# Substitutions in a minibinder against cell division protein ZapB

The target is cell division protein ZapB from an Elusimicrobiota bacterium.

Target sequence: MNAGIKTLDGLVKTAISRIKALEDENALLRKQVESYAADRTKLMKAGRGPAAEEARKKLKKRLARLCEKIEKASSRQGFLFDGLDEE

Starting binder sequence: DELIELLEKMIATNEKAIKKLKKLRKKYEKRLRGGPGGPGSPRIKELIKRLKELIKILEKMVKGNKKSLKIVKKEDKKAAKQ

Predicted starting complex, target first:
């Protein structure tokens, strides 16, 4: 009985430590996502030209990196709590 | 669109985890029936405290992610109307 509670307490304690780090990363990713969206809207309004085309290439790279980071973060969060469902 | 789907997936993952943790918290709150002074109480009380903390962090993350998702959807609509 107490061994099960002790194990679960340890798992939750570990999860809190890890989720605090992910919360910080999540906050940074949220800012980057919002900045990306605003910059994308600006570039759609700008239209054309060599400078605009270069900015669009950079924006596509930013999107790819953001999607990768978000997918990785989502997977890590999901993995962290899978064991808790079973006890 | 791809970004929106990934954000929605992240929110769903966190909401699922919150649901599981709330069930677990309620389970151990029932075991404290009869008040906090019971013999096994300090361990169970500490576990409940930790579960509450974890739930709070996750709920904060969900709230923030939903706010960001709204902003992204708004910007997508602005871009589409150009």
């Amino acid at each position: 009985m107490n061994a099960g509670i002790k194990t679960l307490d340890g798992l939750v304690k570990t999860a809190i430590s890890r989720i605090k780090a992910l919360e910080d990363e999540n906050a940074l990713l949220r800012k980057q996502v919002e900045s990306y969206a605003a910059d994308r809207t600006k570039l759609m309004k700008a239209g054309r030209g060599p400078a605009a085309e270069e900015a669009r290439k950079k924006l596509k790279k930013r999107l790819a990196r953001l999607c990768e980071k978000i997918e990785k973060a989502s997977s890590r969060q999901g993995f962290l709590f899978d064991g808790l469902d079973e006890e | 669109d791809e970004l929106i789907e990934l954000l929605e997936k992240m929110i769903a993952t966190n909401e699922k985890a919150i649901k599981k943790l709330k069930k677990l918290r309620k389970k151990y709150e029932k075991r404290l029936r009869g008040g906090p002074g019971g013999p096994g109480s300090p361990r169970i009380k500490e576990l409940i405290k930790r579960l509450k903390e974890l739930i709070k962090i996750l709920e904060k993350m969900v709230k923030g992610n939903k706010k960001s998702l709204k902003i992204v959807k708004k910007e997508d609509k602005k871009a589409a109307k150009q």

All structures and binding effects described here come from prediction rather than measurement.

## Contacts near target Thr41, Leu8 and Ser74

The binder variant Lys78Leu, modelled against the target, shows essentially no change in affinity. Lys78, near the end of the binder's second helix, rests against target Thr41, whereas leucine finds no lasting partner. This peripheral contact appears to contribute little, and the starting design is retained.

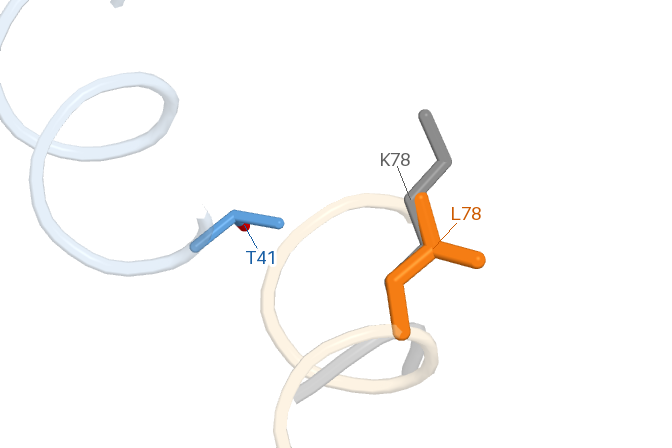
Lys78Leu beside target Thr41, with the old side chain in gray, the new one in orange and target residues in blue. Only one of the repeated predictions is pictured each time, with dashes for its possible hydrogen bonds; some don't hold up in repeat predictions, and the text doesn't count them.

The predicted effect of Lys27Ala with Tyr28Gln on binding is about neutral. In the binder's first helix, Lys27 only grazes target Glu87, and alanine has no steady contact. Tyr28 covers target Ile5 and Leu8, while glutamine merely brushes Leu8. The aromatic ring seems dispensable here, although small contact gains elsewhere may compensate. Neither substitution is kept.

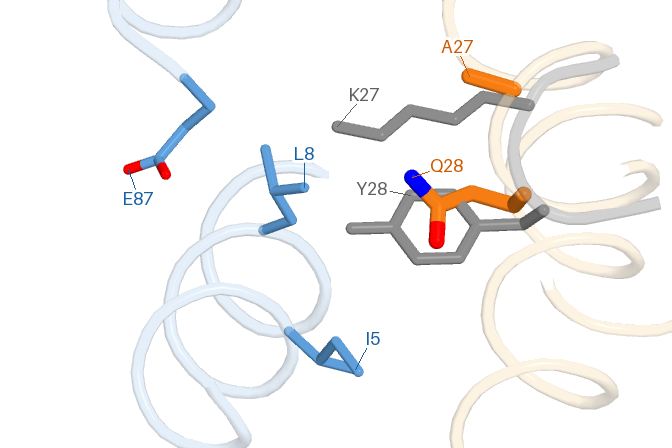
Tyr28Gln and Lys27Ala with target Ile5, Leu8 and Glu87.

After Thr13Lys and Leu47Val, the modelled interface is plausibly as stable as before. Binder Thr13 lies at the fringe of target Ser74 and Gly78, and lysine reaches far enough to hydrogen-bond to the Ser74 backbone. In the second helix, valine preserves the contacts of Leu47 with target Leu8 and Asp9 and adds Ile5. A smaller hydrophobic residue thus appears acceptable there, but the pair offers no advantage and is set aside.

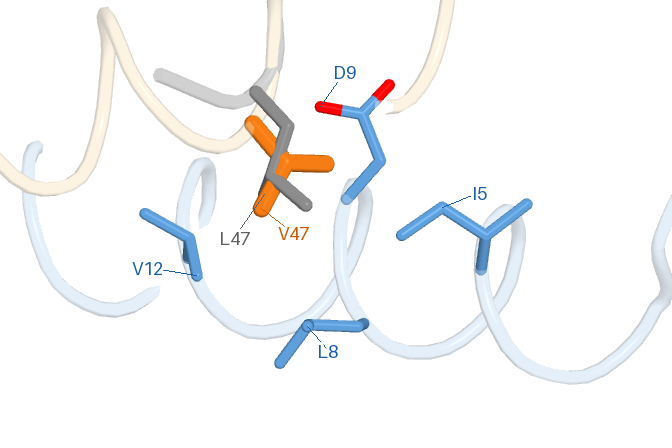
Leu47Val with target Ile5, Leu8, Asp9 and Val12.

## The interface around target Ile19 and Asn26

The design carrying Lys20Glu, Ile57Ala and Ala79Ser is predicted to be an impaired binder. Binder Lys20 lies against target Asp85, so glutamate brings like charges together. Ile57 fits against target Ile19, Lys20 and Glu23, a surface that alanine scarcely reaches. Serine at 79, like alanine, only skims target Arg40, Thr41 and Met44. Repulsion and lost packing are both plausible causes but cannot be separated, and all three substitutions are dropped.

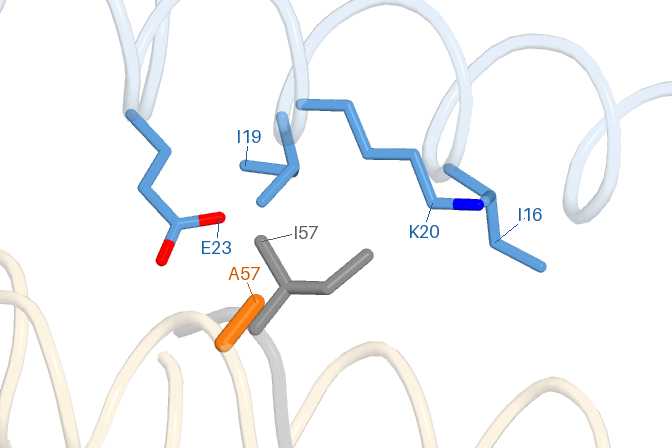
Ile57Ala with target Ile16, Ile19, Lys20 and Glu23.

For Met61Val with Asn65Gly, the computed result is weaker binding. In the middle of the binder's second helix, Met61 spans target Ile19, Glu23 and Asn26, and Asn65 hydrogen-bonds to Asn26. The variant cannot be placed on the target with confidence, so its contacts are unknown. Valine's shorter reach and glycine's tendency to loosen a helix could each contribute. The starting design stands.

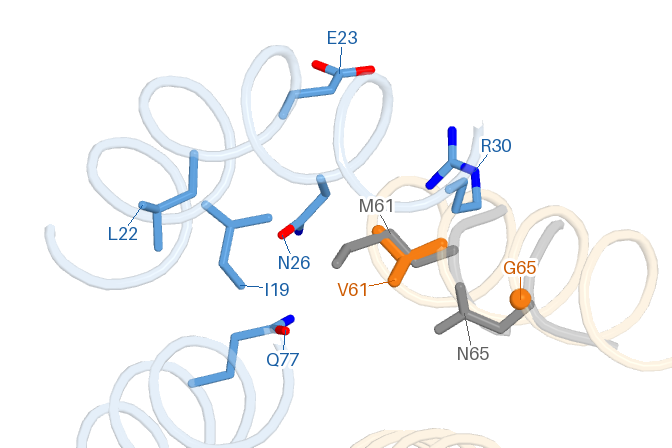
Met61Val and Asn65Gly with target Ile19, Leu22, Glu23, Asn26, Arg30 and Gln77.

When Leu7Gln and Met61Ala are applied, contact with the target is expected to weaken. Binder Leu7 lightly touches target Val33 and Ile70, and glutamine retains only the marginal Val33 contact. Alanine at 61 gives up methionine's packing and just grazes target Glu23 and Arg30. Binder Met10 also loses its hold on target Ile70, Ala73 and Ser74. Removing nonpolar bulk may loosen both helices, although neither substitution is tested alone. The pair is discarded.

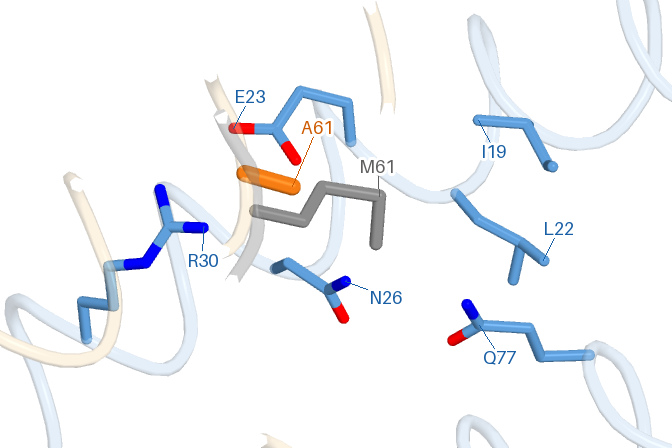
Met61Ala with target Ile19, Leu22, Glu23, Asn26, Arg30 and Gln77.

Modelled against the target, the Asn65Met variant has about the same affinity. The hydrogen bond to target Asn26 disappears, and methionine makes only glancing contact with Asn26 and Arg30. Binder Val72 and Ala79 meanwhile settle against target Ala37 and Met44. The bond therefore seems replaceable, at least by a residue that suits a helix. Asn65 stays.

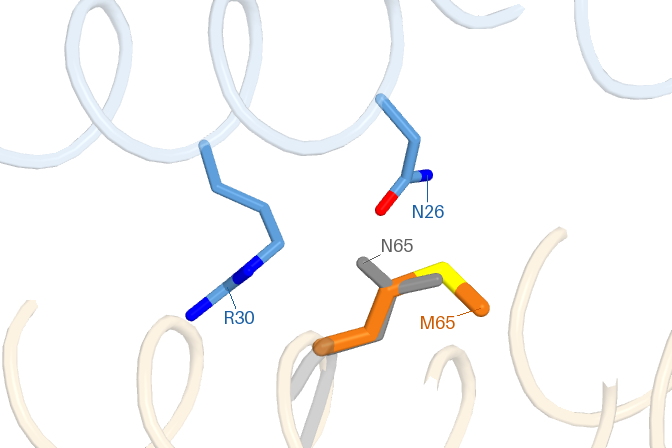
Asn65Met with target Asn26 and Arg30.

## The surface from target Ile5 to Ile16

The predicted effect of Leu21Glu with Leu47Gln is strongly detrimental. Binder Leu21 lies against target Phe81, and Leu47 against target Leu8 and Asp9. No reliable bound structure emerges for the variant. Each helix loses a leucine that meets a nonpolar target side chain, and burying a charged or polar group in its place is probably costly. How the loss divides between the two is unknown, and neither is kept.

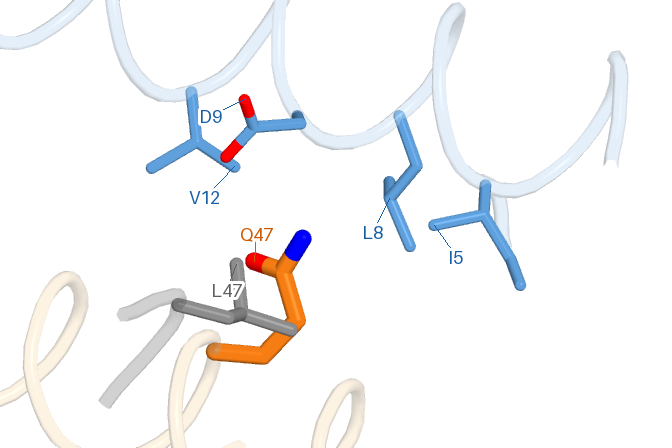
Leu47Gln with target Ile5, Leu8, Asp9 and Val12.

With Arg50Tyr, the predicted interface is about as stable as before. Binder Arg50 forms a salt bridge with target Asp9 and lies along Lys13 and Ile16, which puts its charge near that of Lys13. Tyrosine removes both the attraction and the repulsion, and covers target Val12, Lys13 and Ile16. These changes may roughly cancel, and arginine is retained.

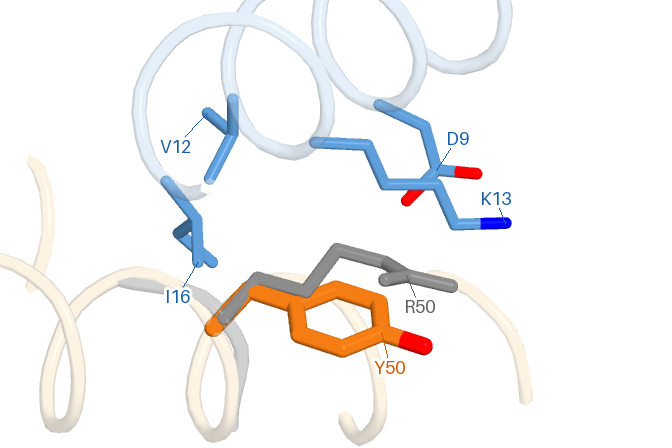
Arg50Tyr with target Asp9, Val12, Lys13 and Ile16.

The design combining Leu47Lys and Met61Gln is a poorer binder in the prediction. Lysine at 47 touches target Ile5 and Asp9 but leaves Leu8. Glutamine at 61 exchanges packing against target Ile19, Glu23 and Asn26 for a hydrogen bond to Gln77. Binder Ile44 and Ile57 also lose contact with target Ile5 and Ile19, respectively. New polar interactions apparently fail to repay the lost hydrophobic contact, so the pair is dropped.

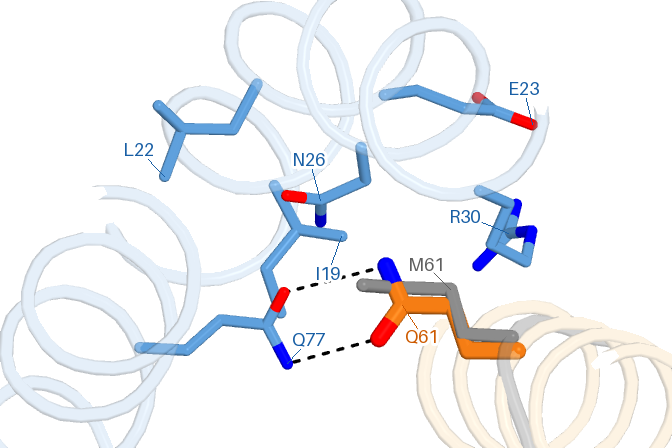
Met61Gln with target Ile19, Leu22, Glu23, Asn26, Arg30 and Gln77.

Weaker binding is computed for Arg50Val with Ala79Tyr. Valine at 50 contacts target Val12 and Ile16 but lacks the Asp9 salt bridge and the reach to Lys13. Tyrosine at 79 meets target Met44, while nearby binder Glu75 loses its Ala38 contact and a backbone hydrogen bond with target Thr41. Since Arg50Tyr is tolerated, the missing salt bridge alone is an unlikely explanation. Valine's small size or crowding at 79 may matter, and the starting design remains the best design so far.

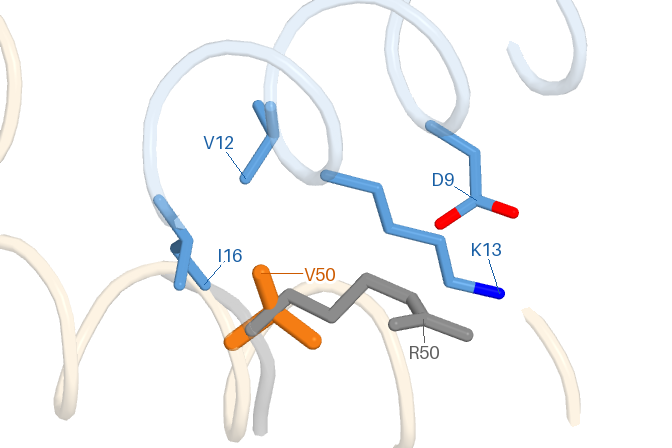
Arg50Val with target Asp9, Val12, Lys13 and Ile16.

## The interface around target Arg30 and Val33

When Ser68Thr is applied, contact with the target is predicted to strengthen. Ser68, in the binder's second helix, lies against target Arg30 and Glu34 and hydrogen-bonds to both. Threonine preserves these interactions and also reaches target Val33. Its extra methyl group probably adds nonpolar contact at no cost to the hydroxyl's bonds. This becomes the best design so far.

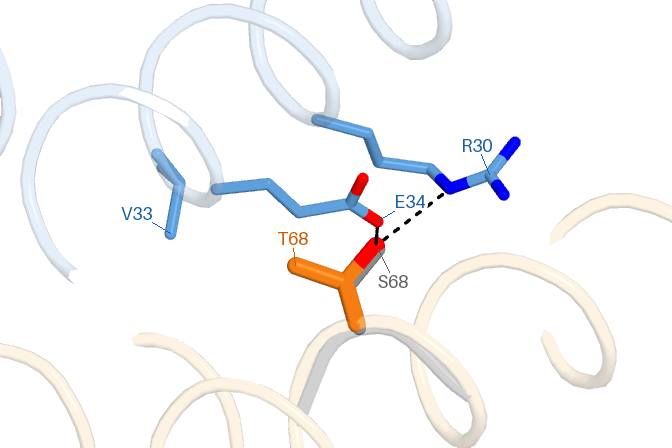
Ser68Thr with target Arg30, Val33 and Glu34.

The variant adding Lys60Leu and Val72Ser shows a modelled loss in affinity. Leucine cannot form the salt bridge that binder Lys60 makes with target Glu23, and it finds no other stable contact. Serine at 72, like valine, sits at the margin of target Val33 and Ala37. Hydrogen bonds from binder Gly64 and Thr68 to target Arg30 vanish, as does the contact of binder Leu21 with target Phe81. The lost charge pair is a plausible but unisolated cause, and neither substitution is carried forward.

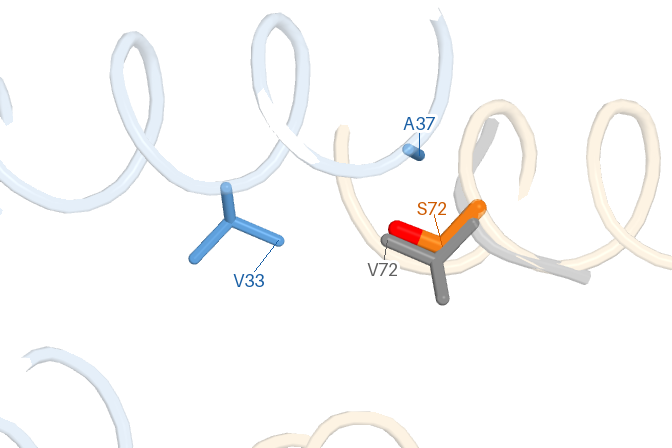
Val72Ser with target Val33 and Ala37.

## The first binder helix against target Leu63 to Gly78

The predicted effect of Glu2Pro with Thr13Val is strongly favorable. Binder Glu2 touches target Cys67, and proline contacts both Cys67 and Leu63. Thr13, which hydrogen-bonds to target Ser74 in the best design so far, gives way to a valine that only brushes Ser74, Gln77 and Gly78. Binder Leu6 gains target Ile70, while Leu3 and Met10 lose target Val33 and Ala73.

These modest shifts do not explain so large a gain. Proline can suit the start of a helix, and valine may be easier to bury than threonine, but their contributions are unresolved. Both join Ser68Thr in the best design so far.

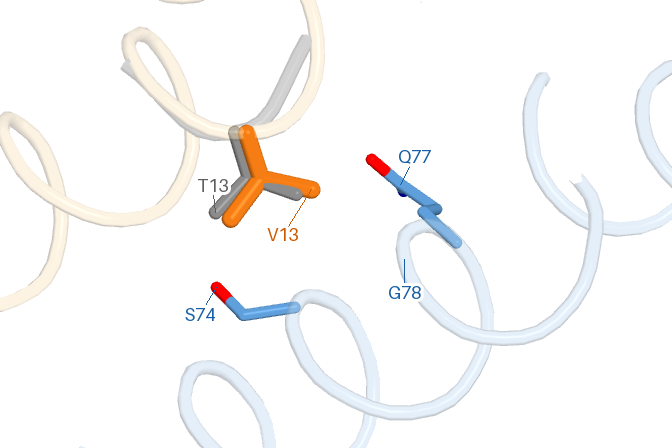
Thr13Val with target Ser74, Gln77 and Gly78.

After Leu6Asn, the modelled interface is plausibly no more or less stable. Binder Leu6 lies across target Cys67, Ile70 and Glu71. Asparagine keeps the Ile70 contact and hydrogen-bonds to the Cys67 backbone, which may offset the reduced packing. A polar residue appears acceptable here when it finds a partner, but leucine is retained.

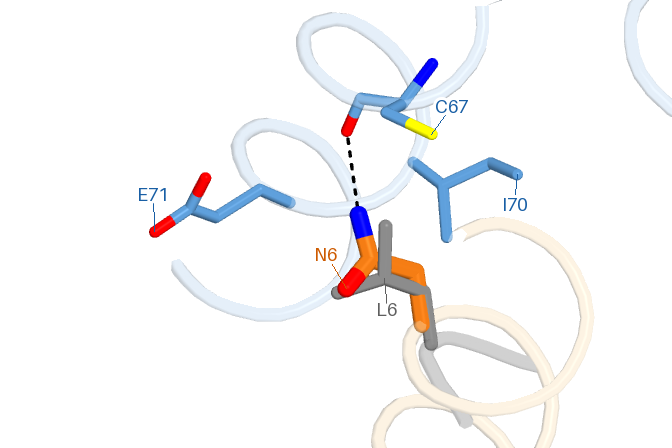
Leu6Asn with target Cys67, Ile70 and Glu71.

## Contacts along the target from Ile5 to Arg40

The design with Asp1Ser, Leu58Tyr and Lys60Arg is predicted to be an improved binder. Serine at the binder's N-terminus gives up a salt bridge to target Arg40. Leu58 contacts target Ile19 and Phe81, whereas tyrosine keeps Ile19 and hydrogen-bonds to the backbone of target Gln77. Arginine at 60 maintains the salt bridge with target Glu23, and binder Met61 shifts from target Asn26 toward Gln77. Tyrosine's combination of packing and hydrogen bonding could underlie the gain, but it is not tested alone. All three enter the best design so far.

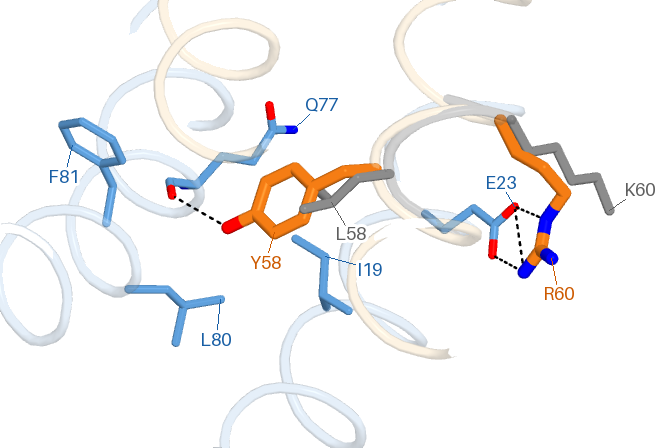
Leu58Tyr and Lys60Arg with target Ile19, Glu23, Gln77, Leu80 and Phe81.

For Tyr28Phe with Asp76Glu, computed binding is essentially unaltered. Phenylalanine at 28 keeps target Leu8 but loses Ile5, and binder Leu24 also leaves Leu8. Binder Asp76 forms a salt bridge with target Arg40, whereas the longer glutamate hardly touches it. As with Tyr28Gln, the prediction seems to depend little on the tyrosine. The pair is not adopted.

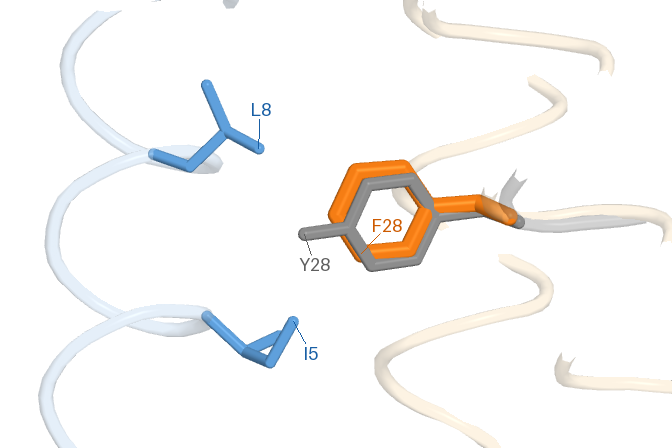
Tyr28Phe with target Ile5 and Leu8.

When Asp76Glu is applied alone, predicted binding stays about the same. The salt bridge to target Arg40 again fades to a marginal contact. This suggests that the charge pair, near the end of the binder's second helix, adds little. Asp76 stays.

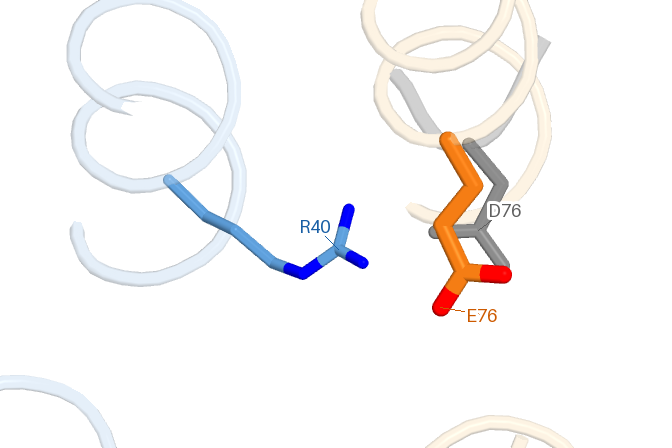
Asp76Glu with target Arg40.

The Thr68Trp variant shows no clear change in modelled affinity. Tryptophan gives up threonine's hydrogen bonds to target Arg30 and Glu34 and instead lies against Asn26, Leu29, Arg30 and Ile70. Binder Leu6 and Met10 lose target Ile70, and Met10 gains Asn26. The large ring seems to trade polar bonds for packing while rearranging its neighbors, with no net benefit. Threonine is retained.

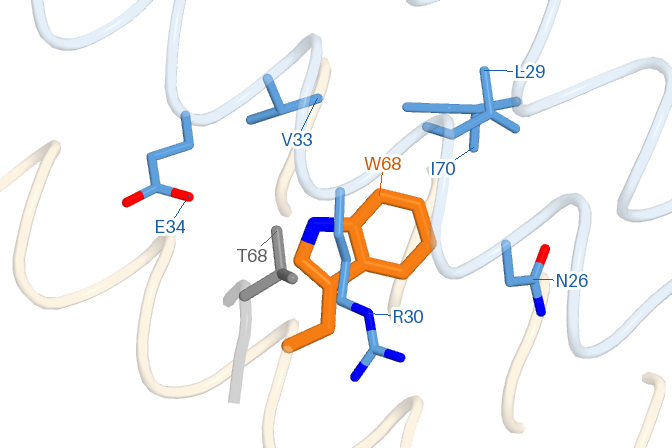
Thr68Trp with target Asn26, Leu29, Arg30, Val33, Glu34 and Ile70.

## The complete interface

The best design overall carries Asp1Ser, Glu2Pro, Thr13Val, Leu58Tyr, Lys60Arg and Ser68Thr. It is predicted to bind far better than the starting design, and its interface is modelled with confidence.

Final binder sequence: SPLIELLEKMIAVNEKAIKKLKKLRKKYEKRLRGGPGGPGSPRIKELIKRLKELIKIYERMVKGNKKTLKIVKKEDKKAAKQ

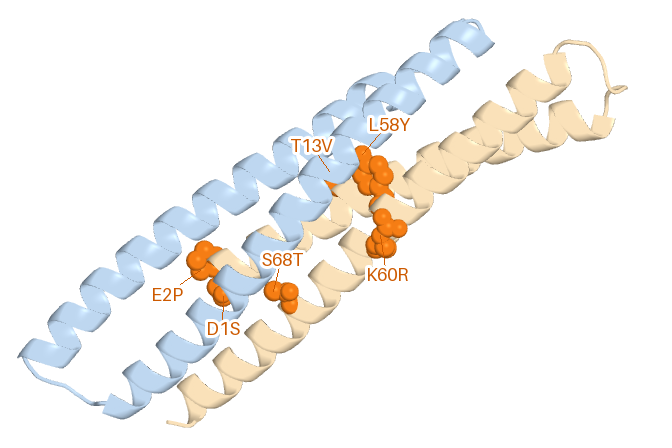
The final complex, with the target in pale blue, the binder in pale orange and side chains that differ from the start as orange spheres.

The predictions favor a continuous hydrophobic face on both binder helices. In the second helix, Leu47, Leu51, Leu54, Ile57, Tyr58 and Met61 follow the target from Leu8 through Val12 and Ile16 to Ile19. In the first, Leu3 meets target Val33, Tyr36 and Leu63, while Leu6, Leu7 and Met10 gather around target Ile70 and Ala17 meets Phe81. Position 47 appears to need a nonpolar side chain and position 61 a long nonpolar one, although both are only changed alongside other residues.

Polar groups are favored where they accompany packing. Threonine at binder position 68, which bonds to target Arg30 and Glu34 while touching Val33, is the only gain traced to a single substitution. Tyrosine at 58 and a positive charge at 60, facing target Glu23, are supported in combination, as are proline at 2 and valine at 13. Binder positions 6, 28, 65, 76 and 78 tolerate the replacements tried, and position 50 accepts tyrosine as well as arginine.

The predictions argue against charged or polar residues at binder positions 21 and 47, against shrinking 57 or 61, against removing the charge at 60 and against placing an acidic residue opposite target Asp85. Each caution rests on combined substitutions, but together they favor preserving hydrophobic coverage and complementary charge before adding new hydrogen bonds.